Antibody Fv variants against a bacterial Trm112 family protein

Target, a bacterial Trm112 family protein: MPTVAPDLVEILICPETKQPVRLMNAAELSRLNERIRGGALRNRGGGEVKQELAEALVREDGRVAYPVDDGIPVMLVEESIELG

Starting Fv, numbered sequentially along each chain, with H: marking heavy-chain residues, L: light-chain residues and no prefix the target's: VH: EVQLLESGGGLVQPGGSLRLSCAASGFTLRDSFMSWVRQAPGKGLEWVSSIAPYHDVTYYADSVKGRFTISRDNSKNTLYLQMNSLRAEDTAVYYCARYKLPANTNGEATVVWGQGTTVTVSS VL: QAVLTQPASLSASPGASASLTCTLRSGLSVGEKVIYWYQQKPGSPPQYLLRYYSDSYKQQGSGVPSRFSGSKDASANAGILLISGLQSEDEADYYCMILHNRRLVFGGGTKLTVL

Predicted complex (target, then binder):
């Protein structure tokens, strides 16, 4: 089971805005995965987000999510997902 | 085998500069939380600086902020520490350390330290 | 107050057990932290021993004997490194470390003497 180390999340920040990030909760993740299943979601680099996420990090302001791939945070602006 | 090899240490006068290098083999630097940790003679371990995986966000101890710069060259798989305005209290053995997260590993070397390179700041 | 406090020294007999503590300062909870442990012998770099968050989230360092184990004492707000079956080669300095406020924070170290 992929899991982000609990204390690593504490030291990560958004590379764009320097805001802290936190682990997305189950309700937030479920809503994001519904959008992914809907097939129209693009990350900020224009790539299609095809696979549902087991974990994601959300920026403090709630506007951007960073995927976690097999327990490894993907802290790249172009891989991030706008949340609204 | 995962290995880290530091170089670039030496004797320098206060106010001088040095650049330390840490050559990595057996893993990709980009994927790891990389740190410099130092140990003054007869003292404990002190964190100096880190660079986060997958992006170039950097962190510094207050004692070195503004004087030291951590960086990496992914094409050479090498981590650097540029040390400017050196002071006597910077005298230490400097270790390069790998910290691979998450910790869901089955015996992979997820925390690895190099052998160290010595920096002596003396007038 | 230091973020992590370790006793400066500890003595134990060969074959016995040693319990090394790493106490977090007030305001931090050991239950929320992954505790990392390192061994350092004179003239050598530190060697990673293990990390412990919970029984379901822990890792033994490569080649580290099973007689080294990690745990936590919540009532003492401390991480614990247990070394059972002490051998003379276990005489060393032991450091704990946590990630805190985007920094790696080390304890001051414990000198373990086996005598």
């Amino acid at each position: 089971m992929p899991t982000v180390a609990p204390d690593l999340v504490e030291i990560l920040i958004c590379p764009e805005t320097k805001q802290p990030v936190r682990l997305m909760n189950a309700a937030e993740l479920s809503r994001l995965n519904e959008r992914i299943r809907g097939g129209a979601l693009r990350n900020r680099g224009g790539g299609e987000v095809k696979q549902e996420l087991a974990e994601a990090l959300v920026r403090e302001d709630g506007r951007v999510a960073y995927p976690v791939d097999d327990g490894i945070p993907v802290m790249l602006v172009e891989e991030s997902i706008e949340l609204g | 085998e995962v290995q880290l090899l530091e170089s670039g240490g030496g004797l320098v006068q206060p106010g001088g500069s040095l650049r330390l290098s840490c050559a990595a083999s057996g893993f990709t630097l980009r994927d790891s939380f990389m740190s410099w940790v130092r140990q003054a003679p007869g003292k404990g371990l002190e964190w100096v600086s880190s660079i986060a995986p997958y992006h170039d966000v950097t962190y510094y101890a207050d004692s070195v902020k503004g004087r030291f710069t951590i960086s990496r060259d992914n094409s050479k798989n090498t981590l650097y520490l540029q040390m400017n305005s050196l002071r006597a209290e910077d005298t230490a053995v400097y270790y390069c350390a790998r910290y691979k997260l998450p910790a869901n590993t089955n015996g992979e070397a997820t925390v690895v330290w190099g052998q160290g390179t010595t920096v002596t700041v003396s007038s | 107050q230091a973020v992590l406090t370790q006793p400066a020294s500890l003595s134990a007999s060969p074959g016995a057990s040693a319990s090394l503590t790493c106490t977090l300062r007030s305001g931090l909870s050991v239950g929320e932290k992954v505790i990392y442990w390192y061994q350092q012998k004179p003239g050598s770099p530190p060697q990673y021993l293990l990390r412990y968050y919970s029984d379901s989230y822990k890792q033994q360092g490569s080649g580290v004997p099973s007689r080294f184990s990690g745990s936590k004492d919540a009532s003492a707000n401390a991480g614990i490194l247990l070394i059972s079956g002490l051998q003379s080669e276990d005489e060393a300095d032991y450091y704990c470390m946590i990630l805190h406020n985007r920094r790696l924070v080390f304890g001051g170290g414990t000198k373990l003497t086996v005598l």

All structures and binding effects here were predicted by a model, and experiments might show something different.

The first mutant carried H:H55G in CDR-H2. The starting design had no reliable placement on the target, so the histidine had no assignable partners. The modelled interaction stayed about the same. Removing the ring left the placement just as uncertain, and the starting design was kept.

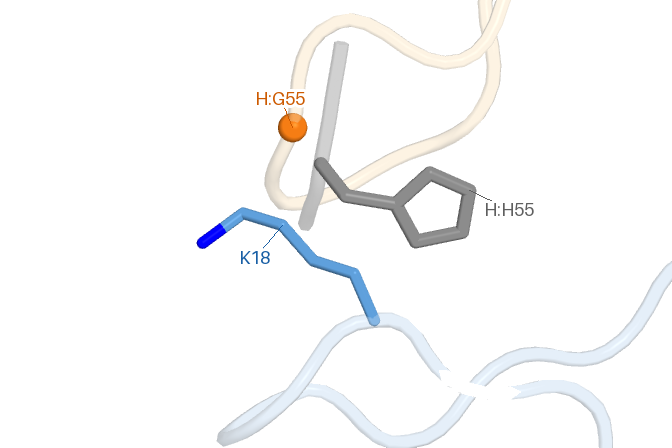
H:H55G is shown near target Lys18, with the old binder laid onto the new pose, the old side chain gray, the new residue orange and the target blue. Only one of the repeated predictions is pictured each time, with dashes for its possible hydrogen bonds; a bond that most other predictions lack is treated as absent in the text.

The next mutant combined H:L101D in CDR-H3 with L:V34Y in CDR-L1, replacing two aliphatic residues whose contacts were unknown. The modelled interaction got weaker. With the complex still unresolved, neither the new charge nor the larger ring could be blamed, and both were dropped.

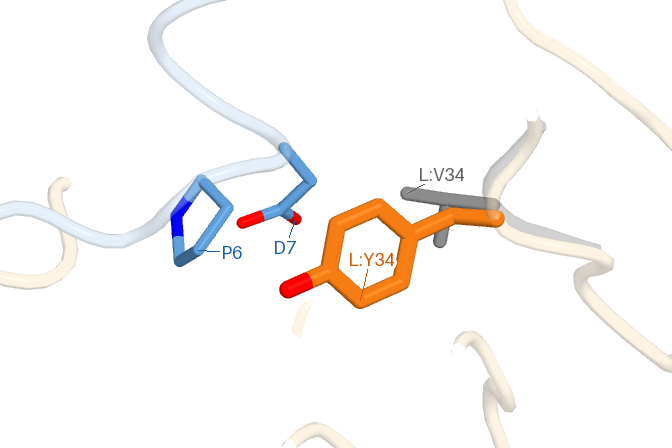
L:V34Y is shown with target Pro6 and Asp7, the old binder superposed on the new pose.

H:N104Y in CDR-H3 and L:Y57W in CDR-L2 added aromatic bulk to the starting design, again at positions without known partners. This pair weakened the modelled interaction. No trustworthy binding mode emerged to explain why.

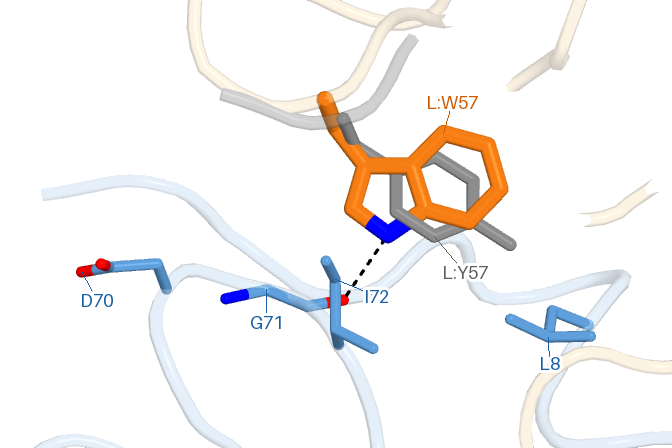
L:Y57W is shown with target Leu8, Asp70, Gly71 and Ile72, the old binder superposed on the new pose.

H:Y54V in CDR-H2 was then paired with L:V34R, trimming one side chain and adding a positive charge to another. Neither original residue had defined contacts. The modelled interaction came out weaker than that of the starting design. The placement remained uncertain, and so did the cause.

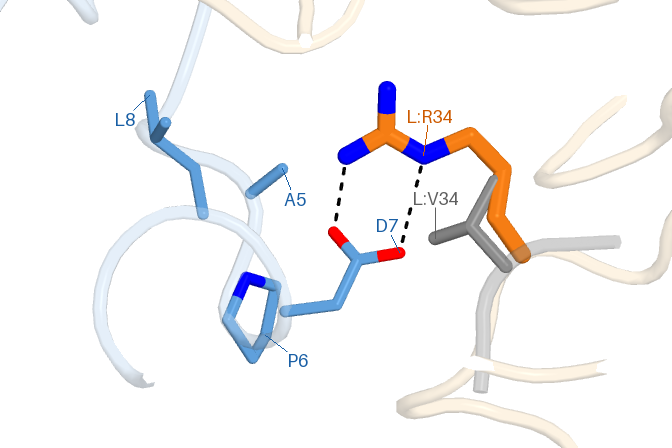
L:V34R is shown with target Ala5, Pro6, Asp7 and Leu8.

H:A52Q put a longer, polar side chain in place of a CDR-H2 alanine with no established partner. The modelled interaction got stronger, and the Fv now took up a well-defined position on the target. H:Gln52 hydrogen-bonded to the backbone of Ile11. Its amide probably supplied an anchor that a methyl group had neither the reach nor the chemistry to provide. This mutant became the best design so far.

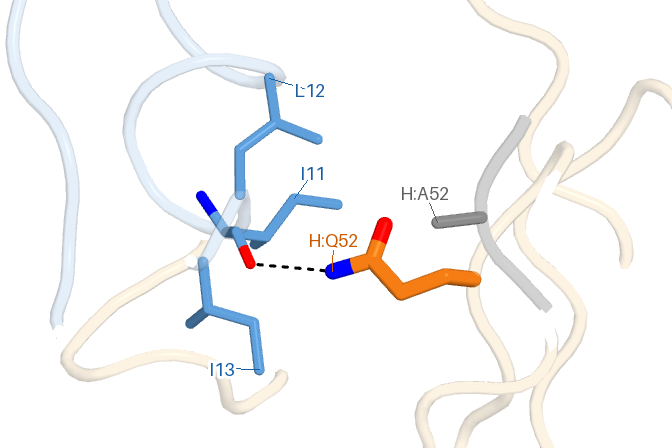
H:A52Q is shown with target Ile11, Leu12 and Ile13.

On that background, H:F33L replaced a CDR-H1 phenylalanine that rested against Ile11. There was little change in the modelled interaction. Leucine touched the same residue, suggesting that this hydrophobic contact did not require an aromatic ring. H:Phe33 was retained.

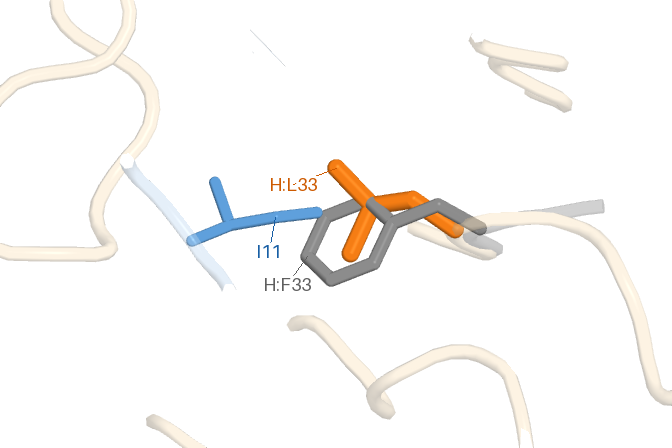
H:F33L is shown with target Ile11.

L:Y53E exchanged a CDR-L2 tyrosine lying against Pro6 for an acid. The modelled interaction weakened, and the Fv no longer had a dependable position. Aromatic faces pair well with proline rings, and glutamate probably lost that fit. The tyrosine stayed.

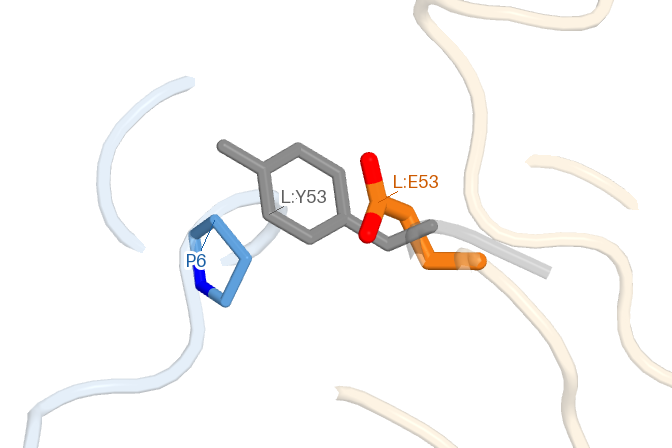
L:Y53E is shown with target Pro6.

H:T105D put an acid in place of a CDR-H3 threonine that had no persistent target contact at that stage. The modelled interaction was essentially unchanged. Aspartate found no lasting partner either, which probably explained the indifference. The replacement was not carried forward.

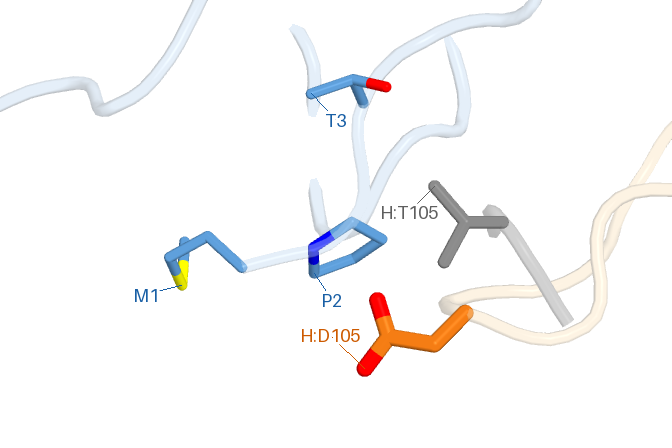
H:T105D is shown with target Met1, Pro2 and Thr3.

H:Q52G removed the side chain that hydrogen-bonded to the Ile11 backbone. Compared with the best design so far, the modelled interaction was weaker. The binding mode became uncertain, as it had been with alanine. That both small residues behaved this way supported the idea that glutamine helped by reaching the target's main chain. H:Gln52 was kept.

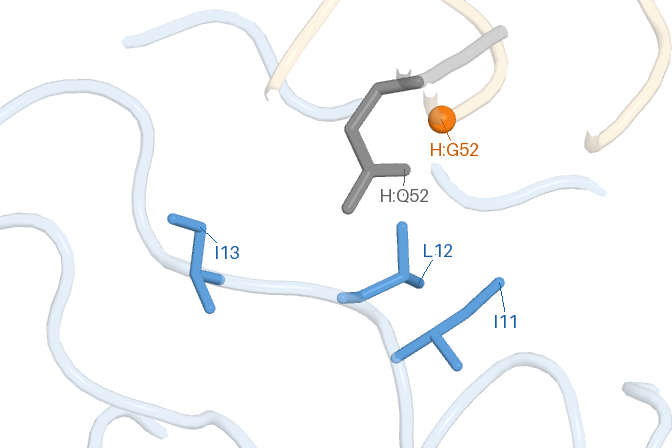
H:Q52G is shown with target Ile11, Leu12 and Ile13.

L:Y53R put a positive charge in place of the tyrosine against Pro6. A weaker modelled interaction resulted, with no reliable placement. Since both glutamate and arginine fared worse there, loss of the ring against proline was a likelier cause than the sign of the charge. This replacement was discarded.

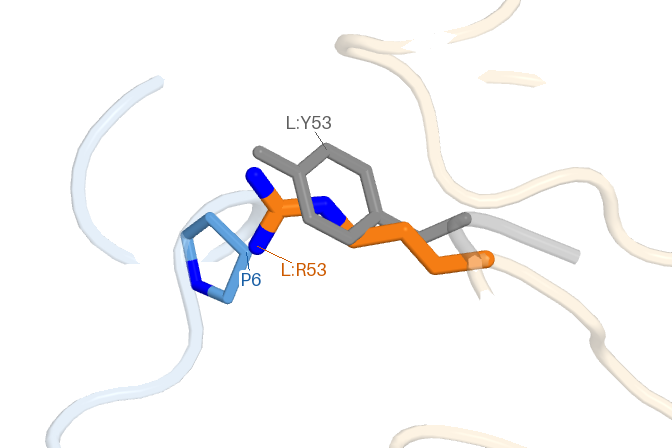
L:Y53R is shown with target Pro6.

L:Y36L replaced a CDR-L1 tyrosine that both lay against Asp7 and hydrogen-bonded to it. The modelled interaction grew stronger. Leucine itself made no stable target contact, but H:His55 now met Ile13, H:Tyr99 met Ile11 and L:Val34 met Pro6, while L:Arg102 left Ile13. The smaller side chain may have let the Fv settle differently, although its own contacts did not explain the gain. The replacement joined H:A52Q in the best design so far.

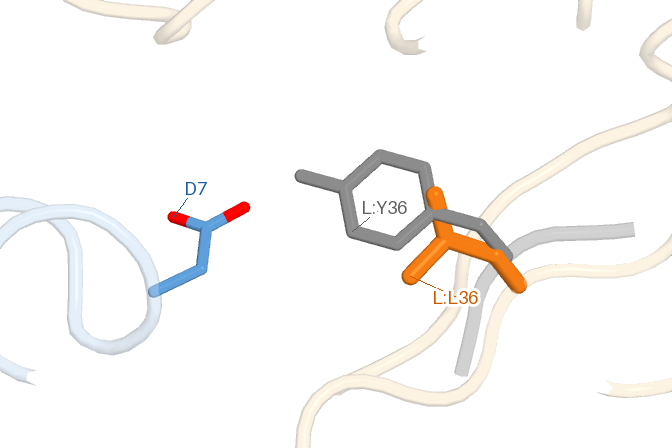
L:Y36L is shown with target Asp7.

On the design carrying H:A52Q and L:Y36L, L:H100Q changed a CDR-L3 histidine that had no persistent contact with the target. The modelled interaction strengthened. Glutamine had no steady partner either, and the new contacts appeared in CDR-H3. H:Leu101 touched Asp7, while H:Ala103 formed a main-chain hydrogen bond with Ala5 and leaned on Ile72. The contacts of H:Tyr99 with Ile11 and H:Pro102 with Ala5 disappeared. The benefit was presumably indirect, perhaps through the seating of neighbouring loops, and L:Gln100 was carried forward.

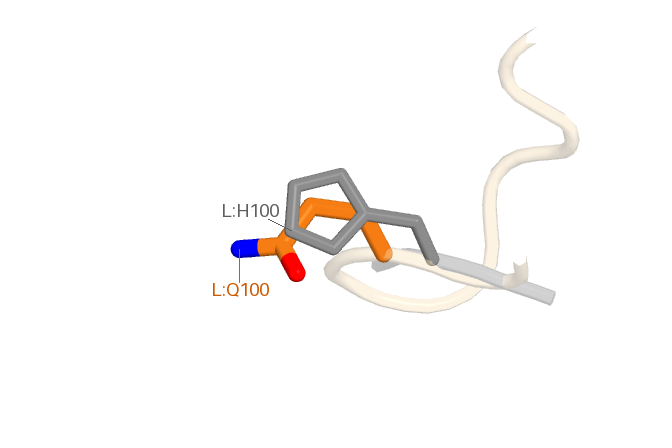
L:H100Q is shown with no target residue close enough to draw.

The next mutant joined H:E108K in CDR-H3 with L:L36Y, which restored the original tyrosine. Neither outgoing residue had a steady target contact. The modelled interaction became much stronger. L:Tyr36 again hydrogen-bonded to Asp7, whereas H:Lys108 found no lasting partner. In CDR-L3, the backbones of L:Asn101 and L:Arg102 gained hydrogen bonds to Glu10, and L:Arg102 also formed a salt bridge with it. Packing was lost between H:Thr105 and Thr3, and between L:Leu99 and both Glu10 and Ile11.

The charge reversal may have suited the acidic target at a distance. Tyrosine had earlier fared worse than leucine at L:36, so either its value depended on its surroundings or the lysine outweighed it. The two effects were not separated, and both replacements entered the best design so far.

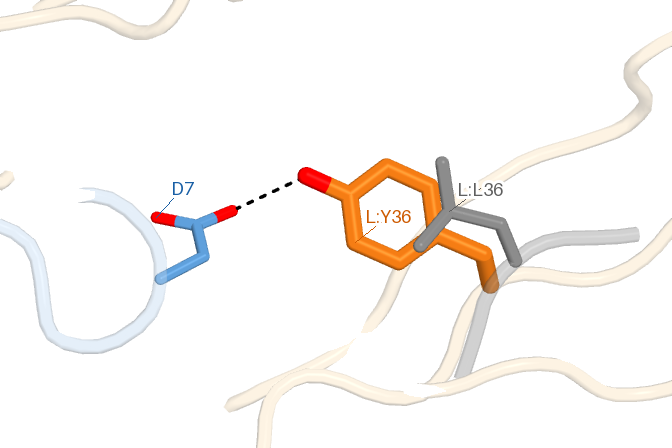
L:L36Y is shown with target Asp7.

H:A103Y and L:N101K were made together. The alanine had touched Ile72 and shared a main-chain hydrogen bond with Ala5, and the asparagine had bonded to Glu10 through its backbone. The modelled interaction held roughly level. Both bonds survived, as was plausible for contacts that did not use the side chains. H:Tyr103 reached Pro73 as well as Ile72, and H:Asn104 bonded to the Gly71 backbone, but L:Arg102 lost its Glu10 salt bridge and its Ile13 contact. Gains and losses may have cancelled, and the pair was not adopted.

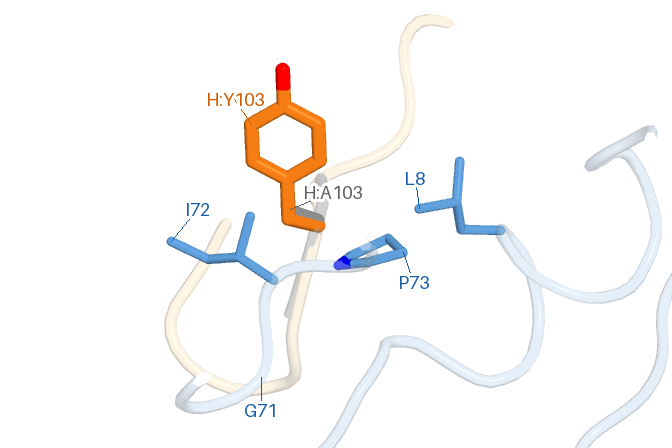
H:A103Y is shown with target Leu8, Gly71, Ile72 and Pro73.

H:F33I replaced the phenylalanine against Ile11 with isoleucine. The modelled interaction got weaker. Isoleucine still touched Ile11, and L:Leu99 gained contacts with Asp7 and Glu10, but H:Gln52 came away from Ile13 and H:Val57 from Lys18. Leucine had been tolerated here, though on an earlier background, so loss of aromaticity alone seemed an unlikely cause. Branching close to the backbone may instead have disturbed the adjacent CDR-H2. Phenylalanine was kept.

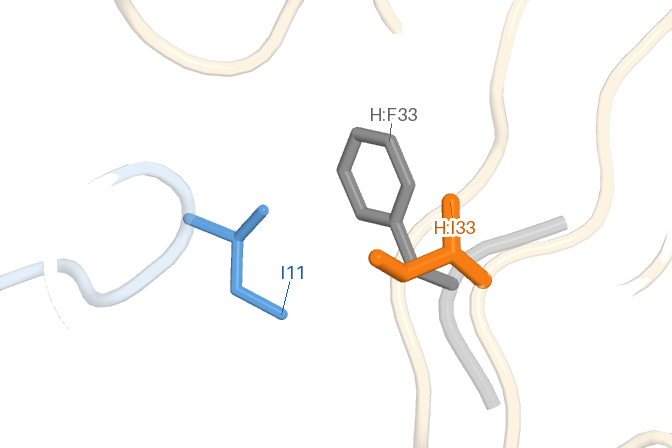
H:F33I is shown with target Ile11.

H:K108E was combined with L:E32G in CDR-L1. The lysine had no stable target contact, and the light-chain glutamate only grazed Pro6. The modelled interaction weakened sharply. Neither new residue engaged the target steadily. H:Ala103 lost its main-chain bond to Ala5, and H:Asn104 left Pro2 and Gly71, although H:Tyr99 gained a hydrogen bond to Asp7 and both it and L:Leu99 met Ile11. The result fitted a preference for positive charge at H:108, but glycine could also have loosened CDR-L1. Both replacements were dropped.

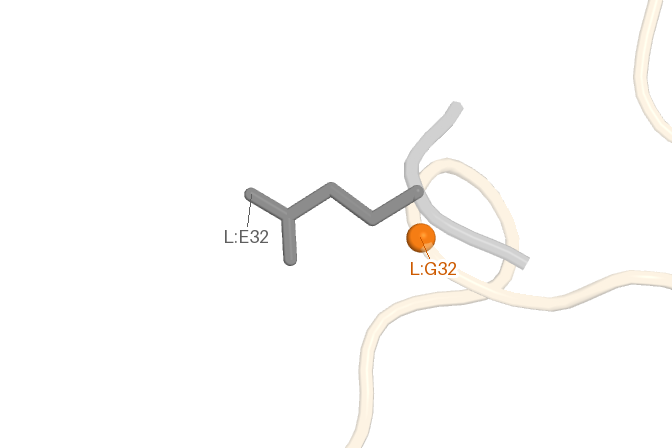
L:E32G is shown with no target residue near enough to include.

L:Y53P and L:L99G replaced the tyrosine against Pro6 and a CDR-L3 leucine that brushed Asp7, Glu10 and Ile11. The modelled interaction was far weaker than in the best design so far. Proline made no lasting contact, and glycine only skimmed Glu10. Nearby L:Tyr57 lost its packing against Ala5 and Pro6 and its hydrogen bond to Asp7, while H:His55 picked up Pro15. Proline may have distorted CDR-L2 as well as removing the aromatic ring, consistent with the other replacements at L:53, but the glycine's share was unknown. Neither was kept.

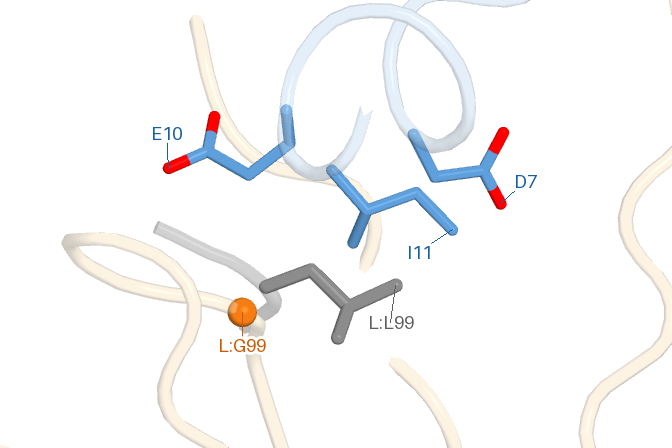
L:L99G is shown with target Asp7, Glu10 and Ile11.

H:N106D and L:R51K changed a CDR-H3 asparagine that touched Pro2 and a framework arginine that formed a salt bridge with Asp7. Together they made the modelled interaction much weaker. Lysine preserved the salt bridge, but aspartate did not hold Pro2. H:Asn104 also left Pro2, H:Leu101 left Ile11, and H:Ala103 lost its bond to Ala5. New contacts from H:His55 to Pro15 and from L:Leu99 to Glu10 and Ile11 did not compensate. Added negative charge might have displaced CDR-H3, or the shorter lysine might have shifted the fit around Asp7. The pair was discarded.

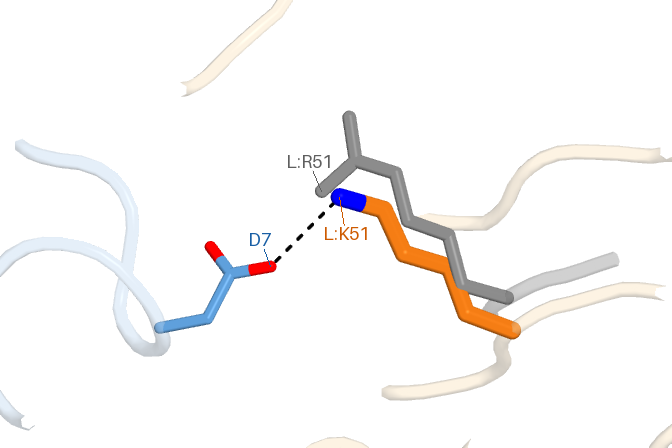
L:R51K is shown with target Asp7.

The best design overall was the mutant that introduced H:E108K and restored L:Tyr36. It differed from the start by H:A52Q, H:E108K and L:H100Q, and it had a confidently predicted interface and a far stronger modelled interaction.

Final Fv: VH: EVQLLESGGGLVQPGGSLRLSCAASGFTLRDSFMSWVRQAPGKGLEWVSSIQPYHDVTYYADSVKGRFTISRDNSKNTLYLQMNSLRAEDTAVYYCARYKLPANTNGKATVVWGQGTTVTVSS VL: QAVLTQPASLSASPGASASLTCTLRSGLSVGEKVIYWYQQKPGSPPQYLLRYYSDSYKQQGSGVPSRFSGSKDASANAGILLISGLQSEDEADYYCMILQNRRLVFGGGTKLTVL

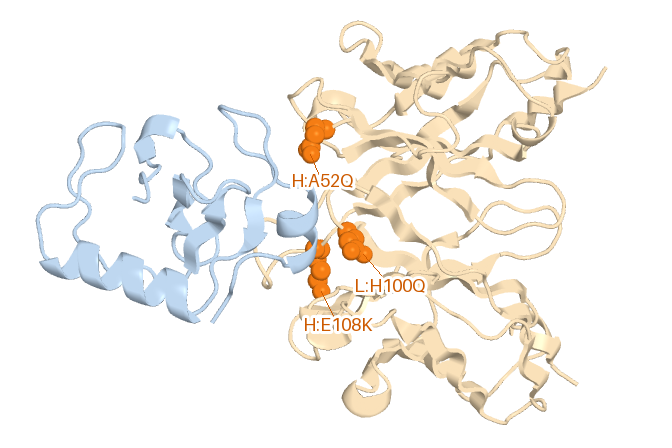
The whole final complex is shown with the target pale blue, the binder pale orange and the side chains that differ from the start as orange spheres.

The predictions favored a binder that surrounded the short helix from Pro6 to Ile11. Pro6 was met by the aromatic rings of L:Tyr53 and L:Tyr57 and by L:Val34. The helix's acids were paired with hydrogen-bond donors and positive charges: L:Tyr36, L:Tyr57 and L:Arg51 at Asp7, and L:Lys33 and L:Arg102 at Glu10. Ile11 took hydrophobic cover from H:Phe33 and H:Leu101, with leucine tolerated at H:33. The best-supported polar anchor was H:Gln52, long enough to bond to the Ile11 backbone while joining H:His55 and H:Val57 against Ile13.

Beyond the helix, the favored design laid CDR-H3 along the target's N-terminal segment, with main-chain bonds from H:Ala103 to Ala5 and from H:Thr105 to Thr3, and with neutral asparagines at H:104 and H:106 against Pro2. Glutamine at L:100, and possibly lysine at H:108, helped without steady target contacts. The predictions disfavored very small residues at H:52, charged residues at L:53 and isoleucine at H:33. Less certainly, because each came with another replacement, they also disfavored proline at L:53 and acids at H:101, H:106 and H:108, although an acid at H:105 was tolerated.